# Nanobody mutations against a Mor transcription activator domain-containing protein

An exposed loop tyrosine marks one edge of a largely helical site on this target, a Mor transcription activator domain-containing protein from the Terrabacteria group. The binder is a 118-residue nanobody, with residues numbered sequentially along each chain. All structures and binding outcomes here are computed, not measured.

Target sequence: MSYIRAIDVLPEELIDKIQNYVDGEYIYIPRKEVNRKAWGEMTKSKEEIAARNMEIYKKYKSGVSITSLSEVYYLSPKSIQKIIAKIKAENK

Starting design: QVQLVESGGGLVQPGGSLRLSCAASGFIFSRYLMNWYRQVPGQGLEWVTSINNKGKAIYADSVKGRFTVSRDNPKSTVSLQMNSLKPEDTGVYYCMARRIRGYPSYHWGQGTQVTVSS

Modelled complex:
């Protein structure tokens, strides 16, 4: 299991507020009893991730290499390839 | 409050040059992929170039070799040097910030008009 960085999952504004209390330290965020879905509230992020993936696909169609997209977006070449393949399949 | 403000647009003759600037505020600039898009008359929104927080730039084939994107993270600005302009480069140029990692978000500027006409 790898650590989850706050910058990877939380809005910038919320990170800034947290830094008023803890900065540069590990903190545990306990699970909500009633709603595991708090992590799954990334469903709004699903739409934004889909928009990003479409941006990646369009740039690929414009001639940008998978290697360059990987470097720009900080995604592995395999992830870029999966994104491209999925959108191509949806366009059929 | 997040703001992206483009400037530097104008009227220029074919073969001329312009330099666009986008000033950003209200977010941590160094965490964002910066993009230029353009709305060309009679066409949809077209991607022009992107530059990540470490300065890696990518370009659409139609502008490669003529346009150069740069960013200044301390000043929270991104610039687009446009050389050898053609009439087909005419459009409204938008600055767009896409968060690179973490919670996905994006912000758009209001645009600046570039007109290339003899």
């Amino acid at each position: 299991m790898s650590y989850i960085r706050a910058i990877d999952v939380l809005p910038e504004e919320l990170i800034d507020k947290i830094q008023n209390y803890v900065d540069g330290e590990y903190i545990y965020i306990p699970r909500k009893e009633v709603n595991r879905k708090a992590w799954g509230e990334m469903t709004k992020s699903k739409e934004e991730i889909a928009a990003r993936n479409m941006e990646i696909y369009k740039k690929y169609k414009s001639g940008v290499s998978i290697t360059s997209l990987s470097e720009v977006y900080y995604l592995s070449p395999k992830s870029i390839q999966k994104i491209i393949a999925k959108i191509k399949a949806e366009n059929k | 409050q997040v703001q992206l403000v483009e400037s530097g647009g104008g009227l220029v003759q074919p073969g001329g040059s312009l330099r666009l600037s986008c000033a950003a505020s209200g977010f941590i600039f160094s965490r964002y992929l910066m993009n230029w898009y353009r709305q060309v008359p009679g066409q949809g929104l077209e991607w022009v170039t992107s530059i990540n927080n470490k300065g890696k730039a990518i370009y659409a084939d139609s502008v490669k070799g003529r346009f150069t994107v740069s960013r200044d993270n301390p000043k929270s600005t991104v610039s687009l040097q446009m050389n050898s302009l053609k009439p087909e480069d005419t459009g409204v140029y938008y600055c767009m910030a896409r968060r690179i990692r973490g919670y996905p978000s994006y912000h758009w500027g209001q645009g600046t008009q570039v007109t290339v006409s003899s």

Initially, the binder's CDR1 and CDR2 cover target residues Glu71 to Tyr74, framework Trp47 rests on Lys59, Ser62 and Val64, and CDR3 reaches Glu48, Arg52 and Glu55.

## N53D

With N53D in CDR2, the modelled interaction gets stronger. Aspartate hydrogen-bonds to and packs against the target's Tyr74 just as asparagine does, so the contacts leave the gain unexplained. This candidate becomes the best design so far.

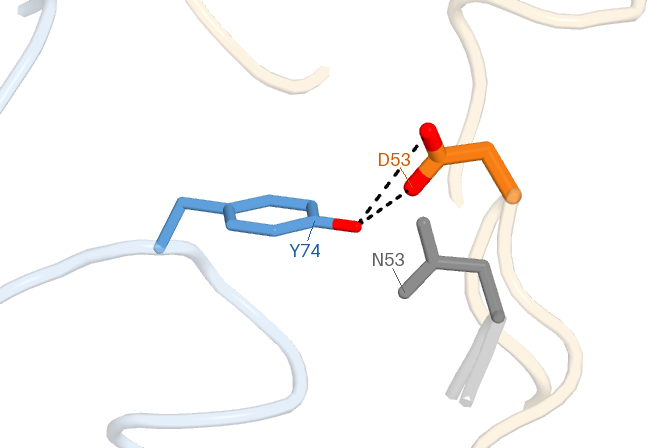
N53D beside target Tyr74, with the old side chain gray, the new one orange and target residues blue. Here and below, any dashes link polar atoms that lie close in one sampled model; the text follows the consensus of the predictions, so the two can differ.

## R98E

R98E in CDR3 leaves computed binding about level and is not adopted. Arginine packs on target Arg52 and pairs with Glu55; glutamate instead forms a salt bridge with Lys59 and hydrogen-bonds to Tyr73. Binder Tyr37, Asn52 and Tyr106 gain hydrogen bonds, while Ser50 loses its bond to Lys59. That loss and the like charge of nearby Glu55 may offset the gains.

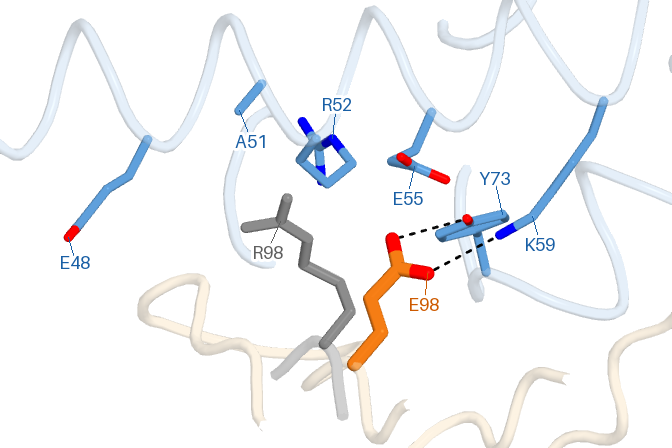
R98E among target Arg52, Glu55, Lys59 and Tyr73.

## P104R

The P104R candidate is predicted to bind worse and is dropped. This CDR3 proline packs against target Glu48, Ile49 and Arg52, whereas arginine offers only a backbone hydrogen bond to Glu48. The compact ring probably suits the helix surface and may steady the loop.

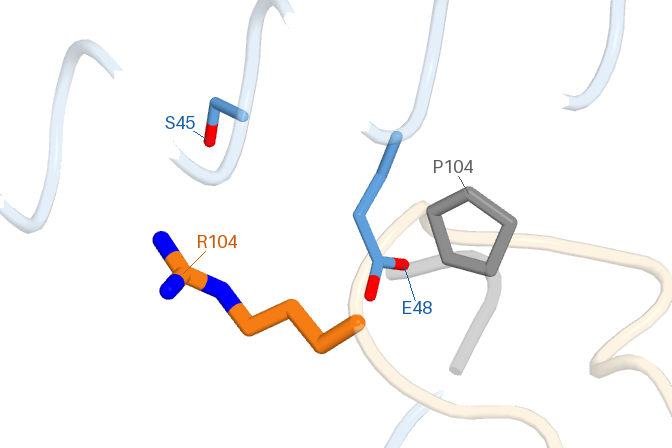
P104R near target Ser45 and Glu48, with the old binder overlaid on the new pose.

## S105R

Computed binding goes down with S105R, which is discarded. The CDR3 serine only grazes target Glu48, and arginine finds no lasting partner. Binder Asn35 also loses its hydrogen bond to Lys59, suggesting an indirect cost.

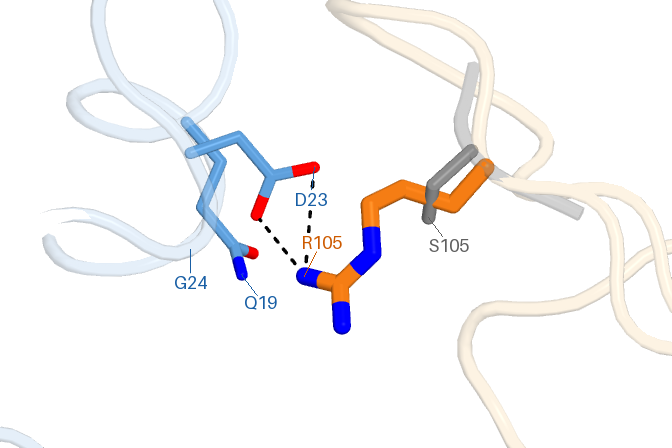
S105R near target Gln19, Asp23 and Gly24, with the old binder overlaid on the new pose.

## L33V

L33V in CDR1 is predicted to diminish binding sharply and is rejected. Leucine lies against target Val72 and Tyr73, but the valine variant cannot be placed reliably. The shorter, beta-branched side chain may fail to fill this hydrophobic patch.

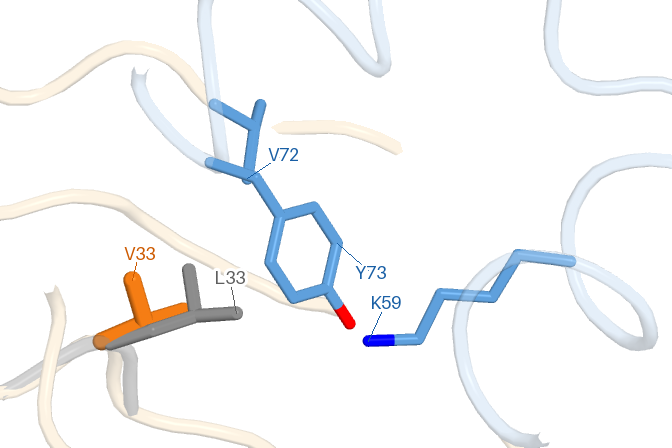
L33V modelled on the earlier pose, near target Lys59, Val72 and Tyr73.

## Y103S

Y103S in CDR3 scores below the best design so far and is set aside. Tyrosine packs against target Tyr21 and Ser45, which serine merely brushes, so lost bulk is a plausible cause. Binder Arg98 also approaches the like-charged Arg52, and Asn35 loses its bond to Lys59.

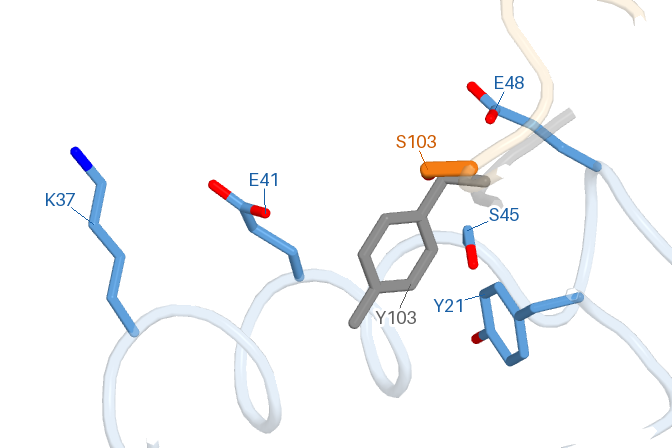
Y103S near target Tyr21, Ser45 and Glu48.

## L33V and D53G

Combining L33V with D53G makes the modelled interaction far weaker, and neither is kept. Leucine's packing on target Val72 and Tyr73 and aspartate's hydrogen bond to Tyr74 give way to an uncertain pose. L33V alone has a similar effect, so the glycine's contribution is unknown.

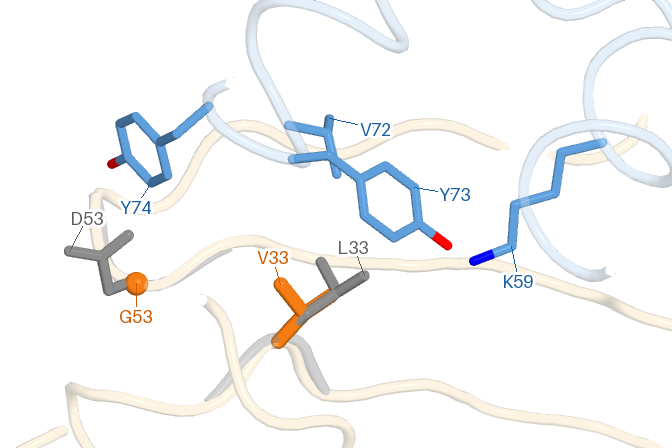
L33V and D53G modelled on the earlier pose, near target Val72, Tyr73 and Tyr74.

## M96N

M96N, at the base of CDR3, lowers computed binding and is not retained. Methionine hardly reaches target Glu55, and asparagine has no stable target contact. The bond from binder Asn35 to Lys59 disappears, hinting that methionine supports neighbouring side chains.

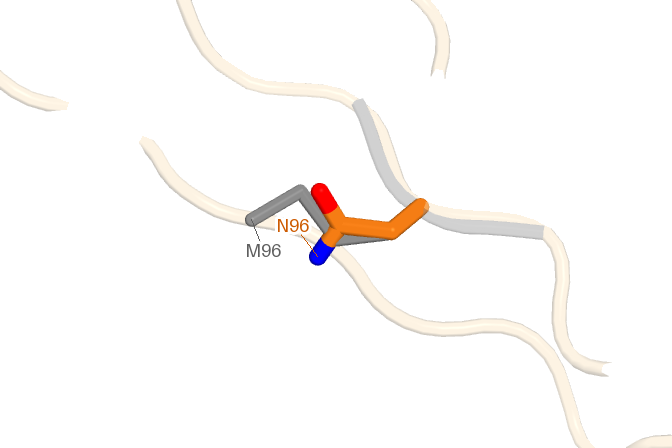
M96N with the old binder overlaid on the new pose and no target residue close enough to draw.

## K54V and R101M

The candidate carrying K54V in CDR2 and R101M in CDR3 is predicted to bind worse and is dropped. Position 54 skims target Tyr74 either way. Methionine keeps arginine's packing on Tyr74 and adds Pro11, but forfeits a salt bridge with Glu25, while binder Arg98 nears Arg52. Less favorable electrostatics may contribute, though neither mutation is isolated.

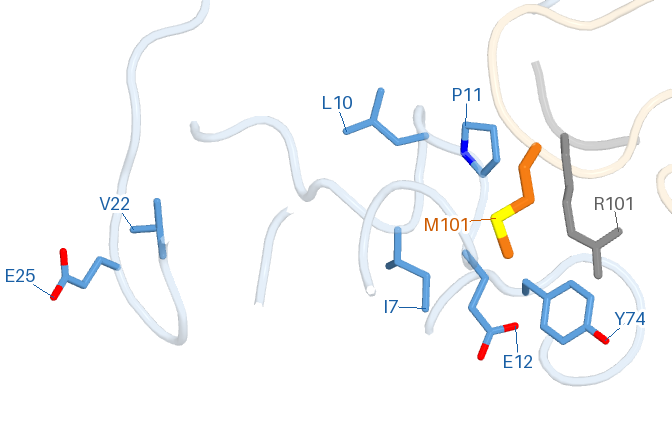
R101M near target Pro11, Glu25 and Tyr74.

## I28T and I100L

Together, I28T and I100L are predicted to boost binding, giving a new best design so far. CDR1 position 28 makes no consistent target contact in either form. In CDR3, isoleucine packs on target Tyr74, while leucine covers Tyr73 as well. Broader contact with the aromatic rings could help, but the credit belongs to the pair.

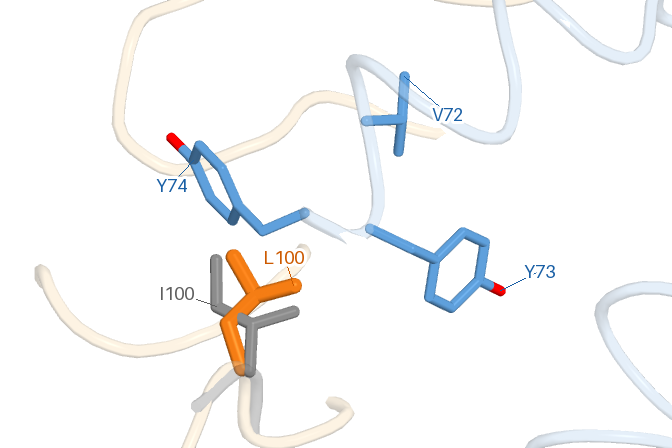
I100L near target Val72, Tyr73 and Tyr74, with the old binder overlaid on the new pose.

## I58M

The modelled interaction gets weaker with I58M in CDR2, so isoleucine stays. Methionine preserves packing on target Val64 and Val72 and adds Leu69. Those contacts do not explain the decline, although ordering a more flexible side chain may carry a cost.

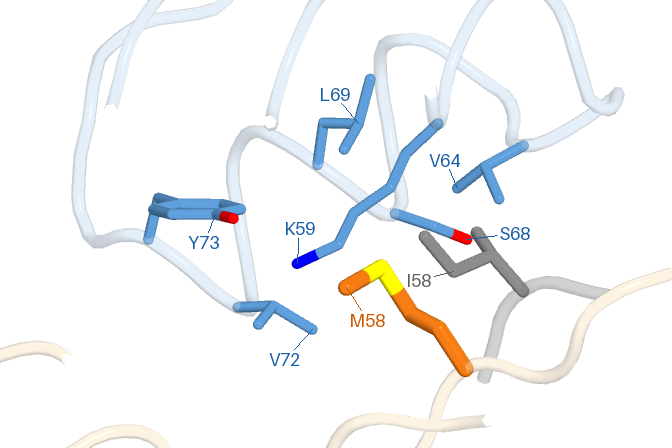
I58M among target Val64, Leu69 and Val72.

## L33V with Thr28 and Leu100

On the updated binder, L33V sends computed binding steeply down and is discarded. Once more, no dependable pose emerges without leucine's packing on target Val72 and Tyr73. Leu100 apparently cannot compensate, despite also touching Tyr73.

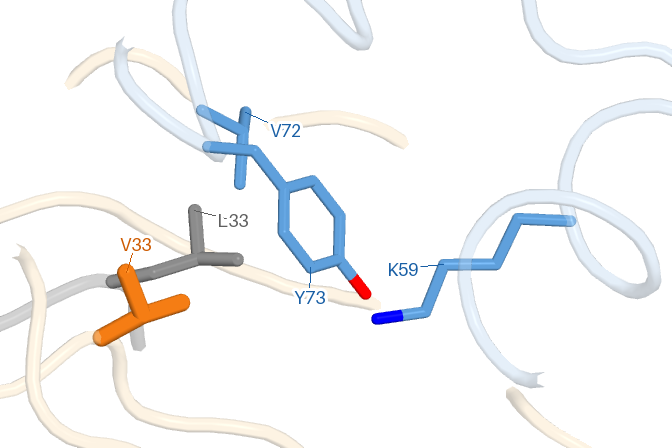
L33V near target Lys59, Val72 and Tyr73.

## K54R and R101F

K54R with R101F scores below the best design so far, and the pair is set aside. Arg54 sits more closely against target Tyr74 than lysine does, Phe101 maintains contact with that ring, and binder Ile58 gains Ser68. However, binder Asn35, Leu100 and Pro104 lose their respective contacts with Lys59, Tyr73 and Arg52, which may outweigh the additions.

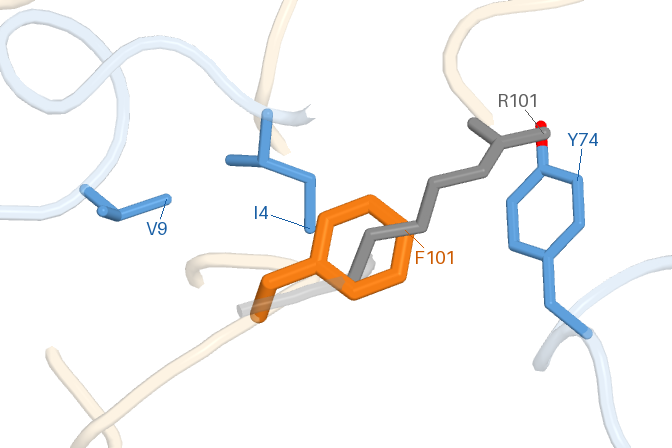
R101F near target Ile4, Val9 and Tyr74.

## Y103W

Y103W makes little difference to computed binding and is not adopted. Tyrosine here packs on target Ser45 and Glu48, and tryptophan on Ser45 alone. The larger ring seems tolerated without offering an advantage.

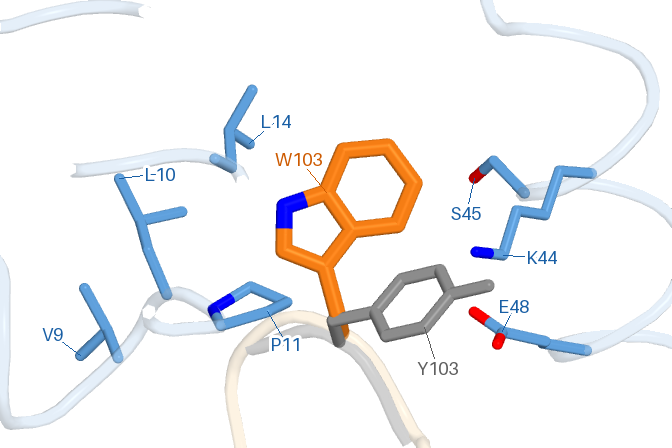
Y103W near target Lys44, Ser45 and Glu48.

## R31L, R98E, R101F and Y103R

The candidate with R31L, R98E, R101F and Y103R is predicted to bind better and becomes the best design so far. Position 31 in CDR1 has no steady partner before or after, and position 101 stays on target Tyr74. Position 98 trades salt bridges with Glu48 and Glu55 for one with Lys59, plus a hydrogen bond to Tyr73. Arg103 replaces tyrosine's packing on Ser45 and Glu48 with a salt bridge to Glu48.

Elsewhere, binder Tyr37 bonds to Glu55 and Tyr106 shifts from Glu48 to Ala51 and Arg52, while Ser50 loses its bond to Lys59 and Leu100 leaves Tyr74. Since R98E alone is roughly neutral on an earlier design, Arg103 may complement it by taking over Glu48, but individual contributions remain unresolved.

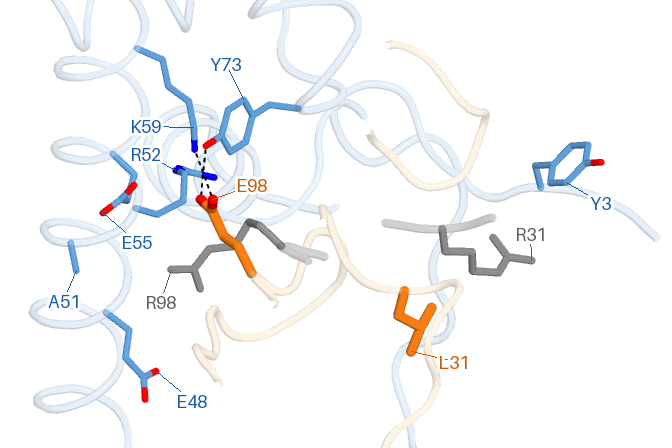
R98E and R31L with target residues including Arg52, Glu55, Lys59 and Tyr73.

## K54R

With K54R alone, computed binding is essentially unchanged, and lysine stays. Arginine turns a glancing contact with target Tyr74 into a hydrogen bond, which may be worth little if it is exposed to competing water.

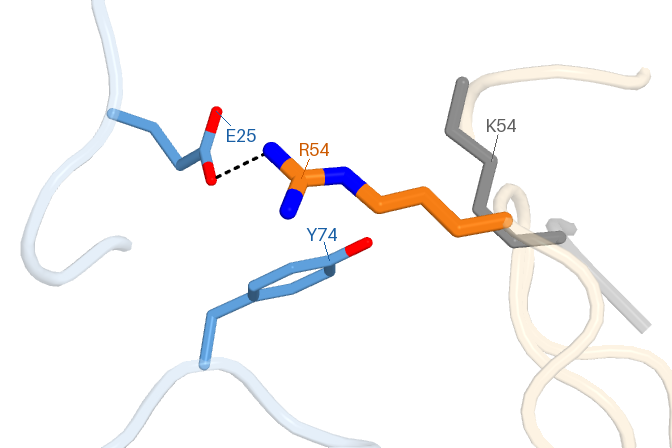
K54R near target Glu25 and Tyr74.

## Y106F

Computed binding goes up with Y106F in CDR3, and the mutation is carried forward. Tyrosine packs on target Ala51 and hydrogen-bonds to the backbone of Arg52; phenylalanine gives up that bond and packs on both residues. A nonpolar ring may settle better on this helix without a hydroxyl to desolvate.

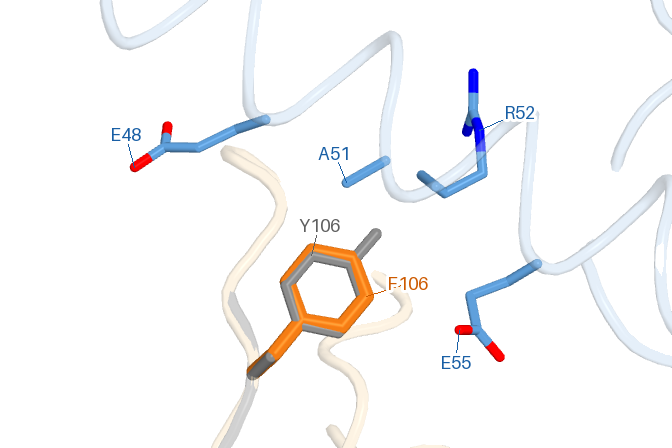
Y106F near target Ala51 and Arg52, with the old binder overlaid on the new pose.

## S50Q, D53K, E98Y and P104W

Introducing S50Q, D53K, E98Y and P104W makes the modelled interaction much weaker, and all are rejected. Beforehand, Ser50 grazes target Lys59, Asp53 bonds to Tyr74, Glu98 engages Lys59 and Tyr73, and Pro104 rests on Glu48, Ile49 and Arg52. The variant yields no trustworthy pose. Added bulk and altered charge are plausible causes, but no single mutation can be blamed.

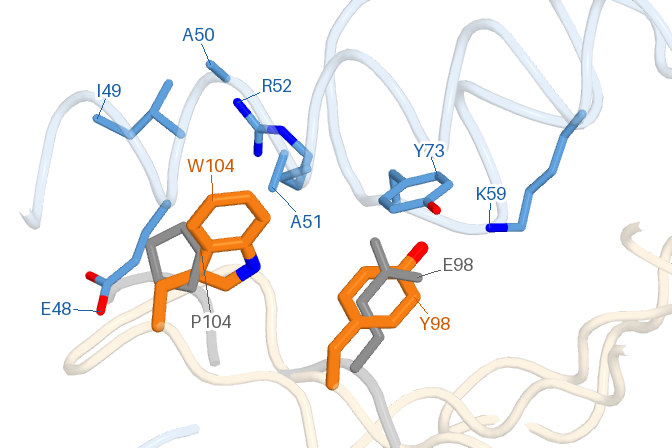
E98Y and P104W modelled on the earlier pose, near target Glu48, Arg52, Lys59 and Tyr73.

## The resulting design

The best design overall is the Y106F candidate, combining I28T, R31L, N53D, R98E, I100L, R101F, Y103R and Y106F. It is predicted to bind far better than the start, with a confidently modelled interface.

Final design: QVQLVESGGGLVQPGGSLRLSCAASGFTFSLYLMNWYRQVPGQGLEWVTSINDKGKAIYADSVKGRFTVSRDNPKSTVSLQMNSLKPEDTGVYYCMAERLFGRPSFHWGQGTQVTVSS

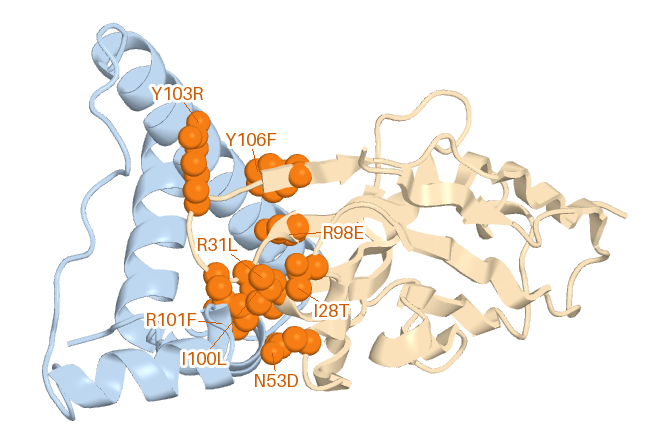
The final complex, with the target pale blue, the binder pale orange and mutated side chains as orange spheres.

## What the target wants from a binder

The predictions favor hydrophobic coverage of the target's Val64, Val72 and Tyr73 by binder Leu33, Trp47, Ile58 and Leu100. Target Tyr74 takes a hydrogen bond from Asp53 and packing from Phe101. Along the helix bearing Glu48 to Arg52, compact Pro104 and nonpolar Phe106 are preferred.

The favored polar arrangement places binder Asn35 and Glu98 at target Lys59, Arg103 at Glu48, Lys56 at Glu71 and Tyr37 at Glu55, with Glu98 and Arg103 showing a predicted benefit only within a combination. Above all, the predictions argue against shortening Leu33 to valine. They also disfavor asparagine at 96, serine at 103, arginine at 104 or 105, and changes that disturb the Asn35 bond to Lys59. Extra contact alone, as with Met58 or Arg54, brings no predicted gain.